Scientist: The target is a UspA domain-containing protein, or possibly one domain of it: MHKILVAVDGSEHSERAVRYLIGLIQDGGLLGGSVEVHLVNVQPLLPTRIAQDMAGDELDRYYDEKSAEDLQKAIALLQQEGIAFTIHMLQGDAASKIIAASQSLGCDSIILGSHGNGFLAGIFLGSVAAKVVQLSNIPITLVK

The starting design is a 64-residue minibinder: GLTPEQYDEANEGARVFDFFLLLLKRKFKHSPELRKKIVDYVAERFPKDIFEEYIRRAEEVLRQ

In silico complex, binder last:
Amino acid sequence: MHKILVAVDGSEHSERAVRYLIGLIQDGGLLGGSVEVHLVNVQPLLPTRIAQDMAGDELDRYYDEKSAEDLQKAIALLQQEGIAFTIHMLQGDAASKIIAASQSLGCDSIILGSHGNGFLAGIFLGSVAAKVVQLSNIPITLVK
Amino acid sequence: GLTPEQYDEANEGARVFDFFLLLLKRKFKHSPELRKKIVDYVAERFPKDIFEEYIRRAEEVLRQ
């Protein structure tokens, strides 16, 4: 059993990371044996001074809608290829949550895009990717 | 260039502004006070010219 965490934020790079995983699974034996896929999406917390003025159910709905939007393409790609997966919708610091999830689930490796959804174009390596590379004790695949 | 902290602050501001656009598009209930808090929060994260450009682009998106 090879347990793979794929971090997804709806960006083009995270979509390519999912396509890369699909290719590894479909090329037969590149991963060797069965594969357990974990899709992880992490929504950043809204700042407390903004969130405190929200009704709790509106805040939960916001996070759910953002996670669903971010995961939509990845889910469709995996379903189209008949690949089983588990979804984890988390909130907080993305790098910390990705690392914690990989440990809790006993993942063998992490796949993520080199960049995510960000306002600032021109960064050669996203801050989440850099932190995950720094903090991880298991293999990381960064997909451009 | 920006420091890592400045990149993080700008990205946080952009996320809060995206939340504001979602409130407007989805017609989530919100108060004028919350709206002002959101705009002020975003303005704190960007130089004025960048903030005004971001607002202008958001207005274009809302018109579509």
């Amino acid at each position: 059993m090879h347990k793979i965490l794929v971090a997804v934020d709806g960006s083009e790079h995270s979509e390519r990371a999912v396509r890369y995983l699909i290719g590894l699974i479909q090329d037969g034996g590149l991963l060797g044996g069965s594969v357990e896929v974990h899709l992880v999406n992490v929504q950043p917390l809204l700042p407390t001074r903004i969130a405190q003025d929200m009704a709790g159910d509106e805040l939960d709905r916001y996070y759910d809608e953002k996670s669903a939007e971010d995961l939509q393409k990845a889910i469709a790609l995996l379903q189209q290829e008949g690949i089983a997966f588990t979804i984890h919708m988390l909130q907080g610091d993305a790098a910390s949550k990705i690392i914690a999830a990989s440990q809790s689930l006993g993942c063998d490796s992490i796949i993520l895009g080199s960049h995510g959804n960000g306002f600032l174009a021109g960064i050669f390596l996203g801050s989440v990717a850099a932190k995950v590379v720094q903090l991880s004790n298991i293999p990381i695949t960064l997909v451009k | 260039g920006l420091t890592p902290e400045q990149y993080d602050e700008a990205n946080e501001g952009a996320r809060v502004f995206d939340f504001f656009l979602l409130l407007l598009k989805r017609k989530f209930k919100h108060s004028p006070e919350l709206r002002k808090k959101i705009v002020d929060y975003v303005a704190e994260r960007f130089p004025k010219d960048i903030f005004e450009e971001y607002i202008r682009r958001a207005e274009e998106v809302l018109r579509q």

Where do they meet?

Colleague: Binder helix 1 lies against target loop residues P44, L46 and P47 and reaches the helical Y62 and E65. Binder helix 2 meets target R49, I50 and D53, while the binder's N-terminal end rests on target L120. All structures and outcomes here are computed predictions, so experiments might show something different.

Scientist: What happens with L2V/R26Y, in the binder's opening loop and helix 1?

Colleague: Predicted affinity is lower. At the start, binder L2 touches target L120, and binder R26 forms a salt bridge with target E65. Valine has less reach and tyrosine has no positive charge, so either could contribute, but the candidate has no reliable pose to inspect.

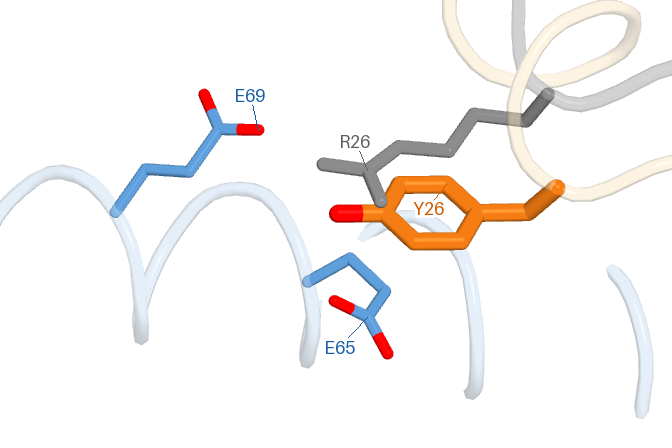
Binder R26Y near target E65 and E69, with the old side chain gray, the new one orange and target residues blue. Throughout, dashed lines are the polar contacts of just the one model drawn; a bond that most other predictions lack is treated as absent in the text.

Scientist: And Y41V, in binder helix 2?

Colleague: It is predicted to be damaging. The tyrosine lies across target P47, R49 and I50. The candidate's placement is uncertain, but a short, branched valine probably cannot cover that surface.

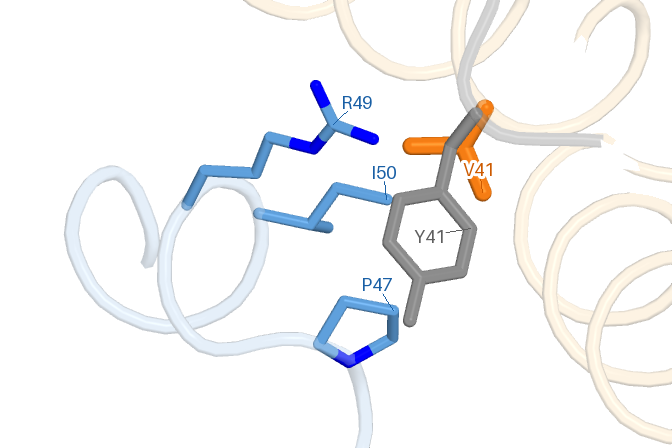
Binder Y41V with target P47, R49 and I50.

Scientist: How does F19I fare in binder helix 1?

Colleague: It lowers predicted affinity. Binder F19 sits in a hydrophobic patch of target L46, I50, M54 and Y62. Isoleucine is also hydrophobic, yet gives no dependable binding arrangement, suggesting that the ring's size and flat shape matter.

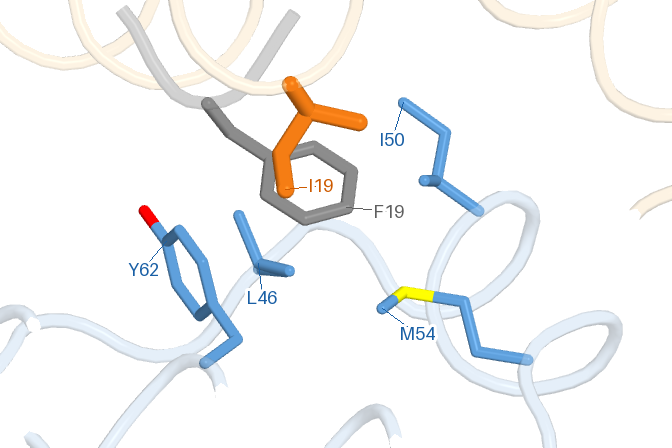
Binder F19I with target L46, I50, M54 and Y62.

Scientist: What about E44Y, in binder helix 2?

Colleague: That is predicted to be damaging. Binder E44 pairs with the positive charge of target R49, a salt bridge that neutral tyrosine cannot make. This may explain the loss, although the new contacts are unresolved.

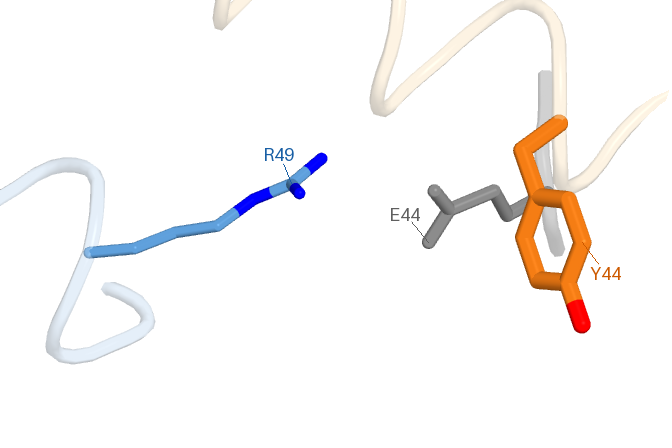
Binder E44Y beside target R49.

Scientist: Suppose binder helices 1 and 2 both change, with F19P/K37R?

Colleague: Predicted affinity falls. Proline removes the ring from the target's hydrophobic patch and tends to disrupt helices. Arginine could in principle keep binder K37's salt bridge to target D53, but with no trustworthy pose and both substitutions made together, their effects cannot be separated.

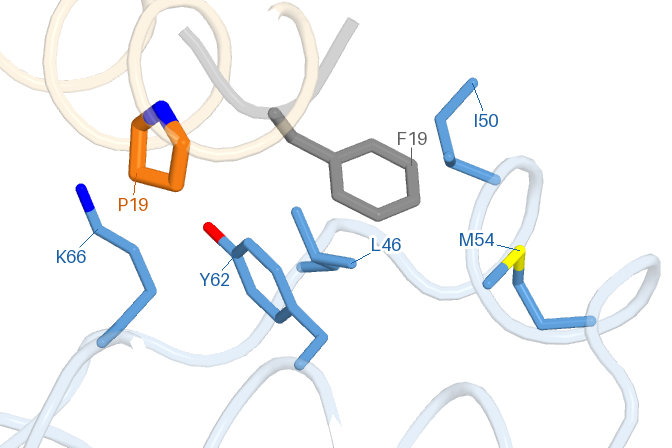
Binder F19P laid onto the earlier design's pose, with target L46, I50, M54, Y62 and K66.

Scientist: And D18Q/F19L, neighbours in binder helix 1?

Colleague: The pair is predicted to be damaging, so the start remains the running best. Binder D18 only grazes target K66, while binder F19 occupies the hydrophobic patch. Losing the charge, the ring or both could be responsible, and the candidate cannot be placed with confidence.

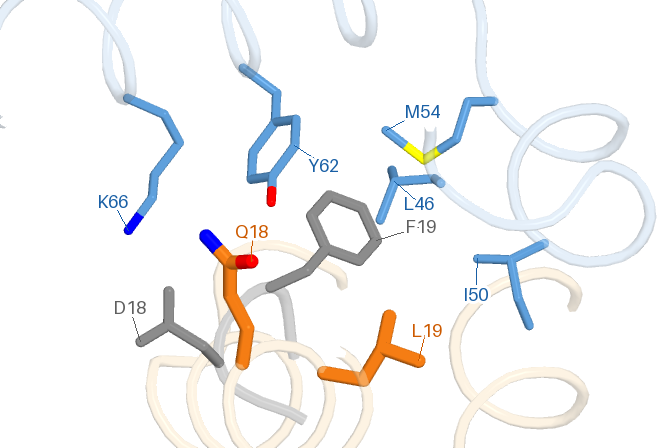
Binder D18Q/F19L laid onto the earlier design's pose, with target L46, I50, M54, Y62 and K66.

Scientist: What does L22R do, a turn further along that helix?

Colleague: Predicted affinity is far higher, and this becomes the running best. Leucine simply rests against target Y62. Arginine keeps that contact and adds salt bridges to target E65 and E69, which apparently outweigh the nearby positive charge of target K66. Its long hydrocarbon stem and charged tip seem well suited to an aromatic residue bordered by acids.

Elsewhere, binder R15 gains a hydrogen bond to the target L45 backbone, binder L23 meets target M54, and binder R26 pairs with target E58. Binder F28 loses contact with target R61.

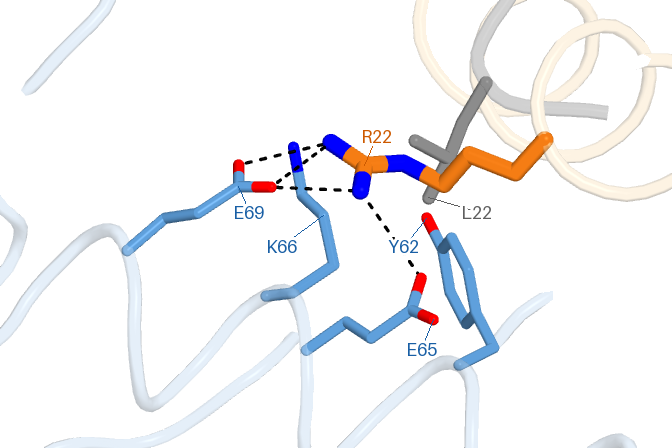
Binder L22R with target Y62, E65, K66 and E69.

Scientist: With L22R carried forward, what about R15N in binder helix 1?

Colleague: It is predicted to be tolerated, with essentially no change, and is not kept. Binder R15 lies against target P44 and bonds to the L45 backbone, whereas asparagine only brushes target P44, L46 and Y62. The contacts don't explain why that costs so little.

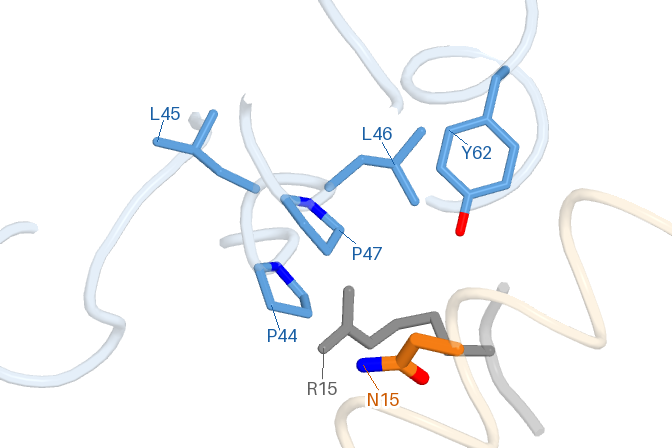
Binder R15N with target P44, L45, L46, P47 and Y62.

Scientist: And E12M, earlier in the same helix?

Colleague: This is predicted to be advantageous and joins L22R in the running best. Binder E12 has no stable target contact in the L22R design, while methionine settles against target P47. A flexible, nonpolar side chain plausibly suits the proline ring better than a carboxylate does.

Binder Y7 also gains packing and a hydrogen bond at the backbone of target G118. Binder R15 exchanges its bond to target L45 for one to Q43.

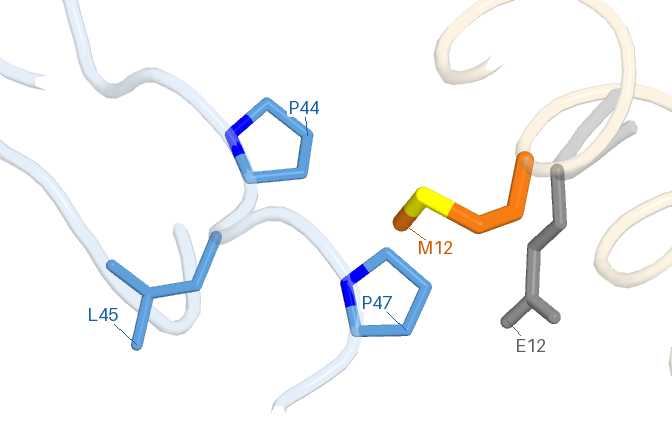
Binder E12M with target P44, L45 and P47.

Scientist: What comes of L34Q, in binder helix 2?

Colleague: Predicted affinity is much lower. Leucine nestles against target M54, but glutamine finds no lasting partner. Binder L23 also loses target M54, and binder F28 loses target E58, although binder V16 and F20 pick up target I50. The likely lesson is that the target methionine favors nonpolar neighbours.

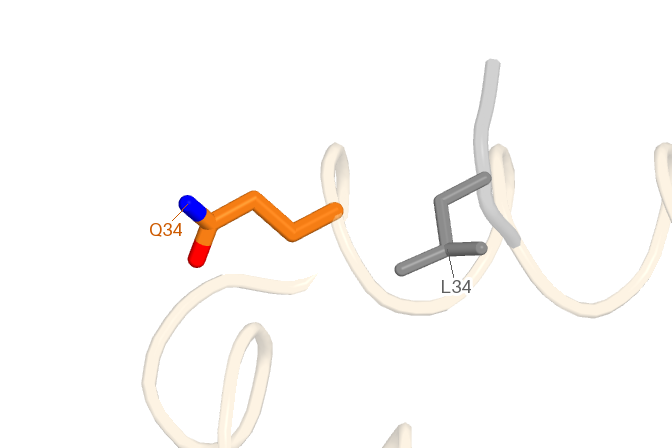
Binder L34Q, with the old binder laid onto the new pose and no target residue close enough to draw.

Scientist: How about R15N/F19A, in binder helix 1?

Colleague: Together they are predicted to be severely damaging. In the running best, binder R15 hydrogen-bonds to target Q43, the P44 backbone and, through its own backbone, Y62. Asparagine shortens that side chain, and alanine removes the ring from the hydrophobic patch. No convincing pose emerges. The tolerated R15N result comes from a design without E12M, so it doesn't isolate F19A as the cause here.

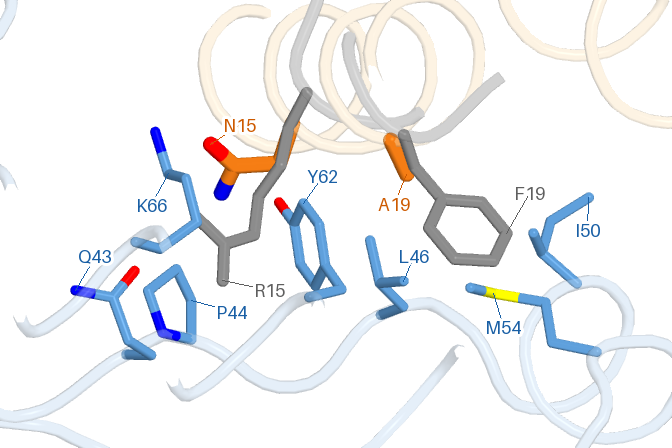
Binder R15N/F19A with target Q43, P44, L46, I50, M54, Y62 and K66.

Scientist: What is the effect of R45N, in binder helix 2?

Colleague: Predicted affinity drops. Binder R45 sits near target R49, so removing its charge might seem helpful. However, asparagine makes no persistent contact, and target Y62 loses its packing with binder R15 and its hydrogen bond to binder D18. Local charge alone doesn't account for this result.

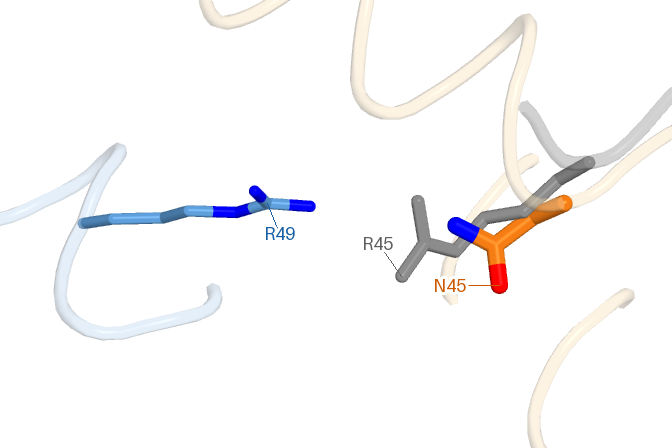
Binder R45N beside target R49.

Scientist: And Y41F, in that same helix?

Colleague: It is predicted to be strongly damaging. Tyrosine rests on target P47 and R49, whereas phenylalanine only skims target I50. Other contacts shift too, with binder L23 moving from target M54 to E58. Only a hydroxyl is removed, so that group may help position the ring, though no hydrogen bond is assigned to it.

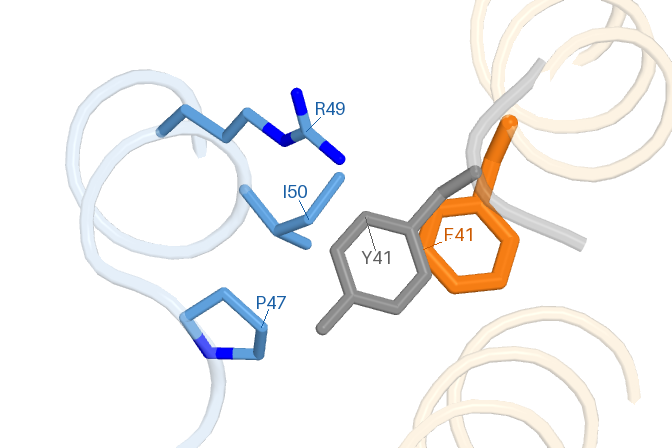
Binder Y41F with target P47, R49 and I50.

Scientist: What about E44L/R45A, at the end of binder helix 2?

Colleague: Predicted affinity is far lower. Binder E44's salt bridge to target R49 gives way to a glancing leucine contact, and the alanine holds nothing on the target. Binder Y7 also lets go of target G118. This agrees with the losses from E44Y and R45N, without showing which position matters more.

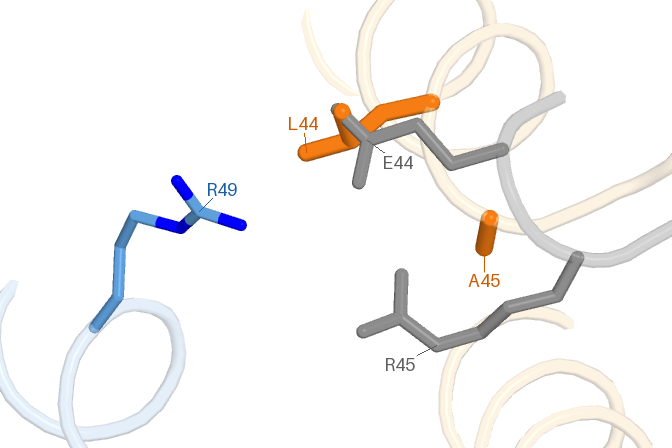
Binder E44L/R45A beside target R49.

Scientist: How does the binder respond to Y41R?

Colleague: With a large fall in predicted affinity. Arginine touches target I50 and forms a salt bridge with target D53, but gives up tyrosine's packing on target P47 and R49. Binder Y7 again loses target G118. Alongside valine and phenylalanine, this suggests that tyrosine's particular fit is worth more than a new charge pair.

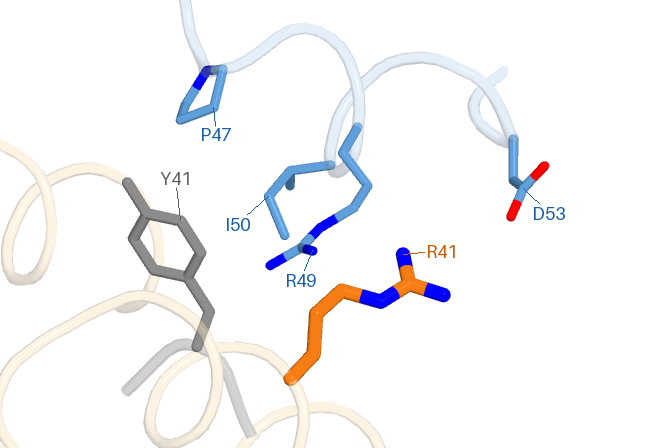
Binder Y41R with target P47, R49, I50 and D53.

Scientist: And R15K, back in binder helix 1?

Colleague: It is predicted to be highly damaging, and the candidate's position on the target is unclear. Lysine keeps the charge but lacks arginine's broad hydrogen-bonding group, so it may not bridge target Q43 and the P44 backbone. Since asparagine is tolerated before E12M, the need for arginine may depend on the surrounding interface.

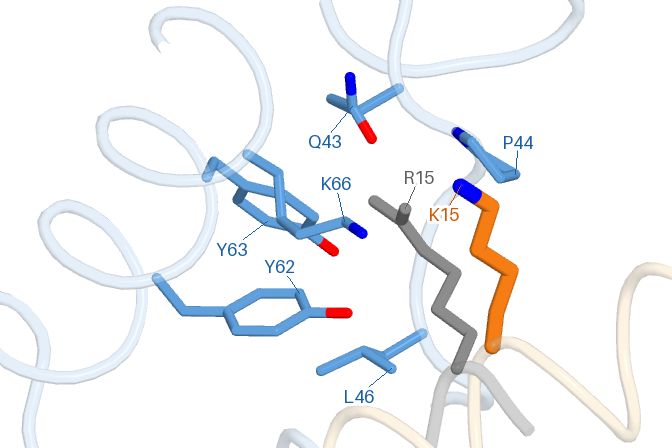
Binder R15K with target Q43, P44, L46, Y62, Y63 and K66.

Scientist: What happens with F28V/F46V, in the binder's loops?

Colleague: Predicted affinity is higher, and both substitutions enter the running best. Binder F28 touches target M54 and E58, while valine keeps only E58. Binder position 46 has no steady partner on the target before or after. Binder L34 gains target D53, and binder F19 loses target I50. Smaller loop residues might let the helices settle differently, but the contacts offer no clear explanation, and neither substitution can be credited alone.

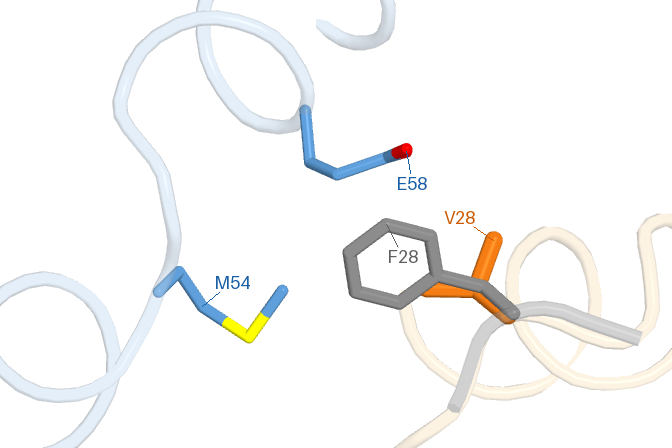
Binder F28V with target M54 and E58.

Scientist: On that design, what does N11S/R26M do in binder helix 1?

Colleague: It sharply lowers predicted affinity. Binder N11 touches target G118 and hydrogen-bonds to the F119 backbone. Binder R26 forms salt bridges with target E58 and E65 while lying against R61. Neither replacement maintains a contact. Serine is probably too short, and methionine cannot pair with acids, but their shares of the loss are unknown.

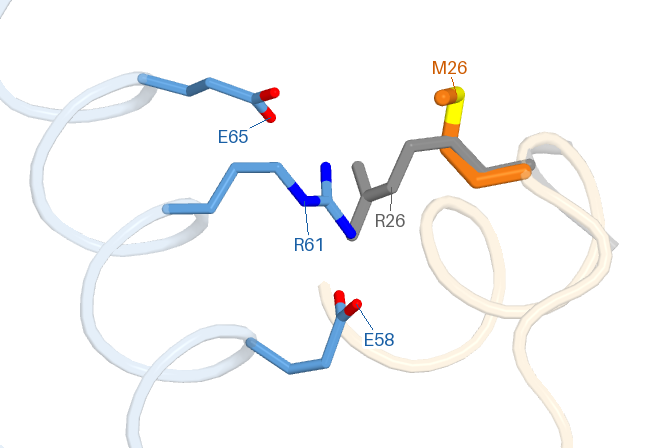
Binder R26M with target E58, R61 and E65.

Scientist: And D18K, in the same helix?

Colleague: The charge reversal is predicted to be very damaging. In the running best, binder D18 hydrogen-bonds to target Y62 and forms a salt bridge with target K66. Lysine does neither and is probably repelled by K66. Binder R15 also loses its hydrogen bonds to target P44 and Y62, suggesting that these neighbouring interactions support one another.

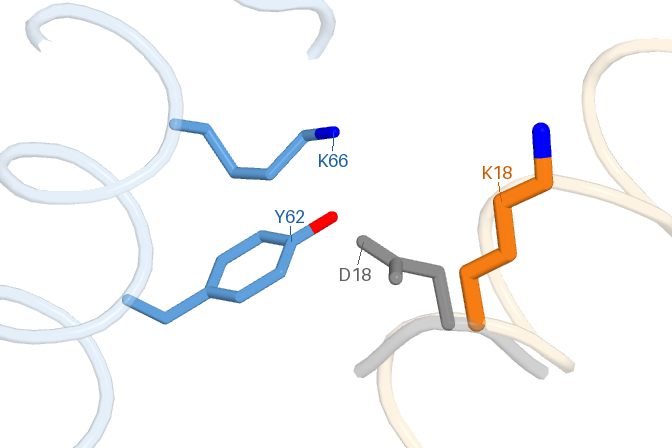
Binder D18K with target Y62 and K66.

Scientist: Which candidate is best overall?

Colleague: The one carrying E12M/L22R/F28V/F46V, with far higher predicted affinity than the start and a confidently modelled interface. Its sequence is: GLTPEQYDEANMGARVFDFFLRLLKRKVKHSPELRKKIVDYVAERVPKDIFEEYIRRAEEVLRQ

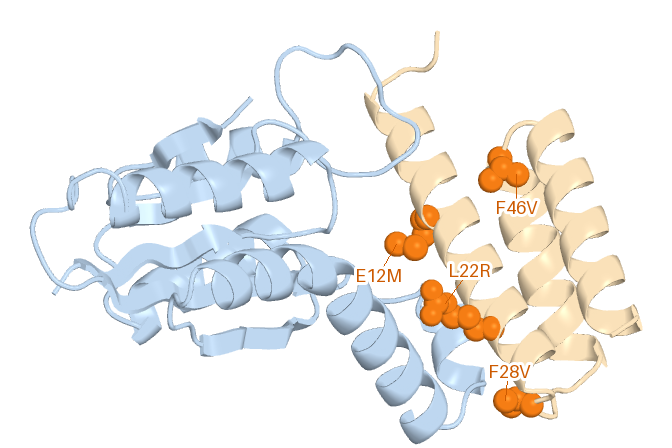
The whole final complex, with the target pale blue, the binder pale orange and the E12M/L22R/F28V/F46V side chains as orange spheres.

Scientist: So what does this target want from a binder?

Colleague: The predictions favor a hydrophobic centre. Binder F19 supplies a ring against target L46, M54, L59 and Y62, and binder Y41 covers target P47, R49 and I50. Nonpolar binder M12 and L34 meet target P47 and M54, respectively.

Around that centre, they favor arginines at binder 22 and 26 facing target E58, E65 and E69, and an acid at binder 18 for target Y62 and K66. Binder R15 and N11 provide hydrogen bonds to the target's loop backbones, and valines at binder 28 and 46 are favored as a pair.

They argue against making binder 34 polar, reversing the charge at binder 18, or neutralizing binder E44 or R45. Even conservative substitutions such as Y41F and R15K are disfavored, so keeping a ring or a charge is not enough to preserve the predicted fit.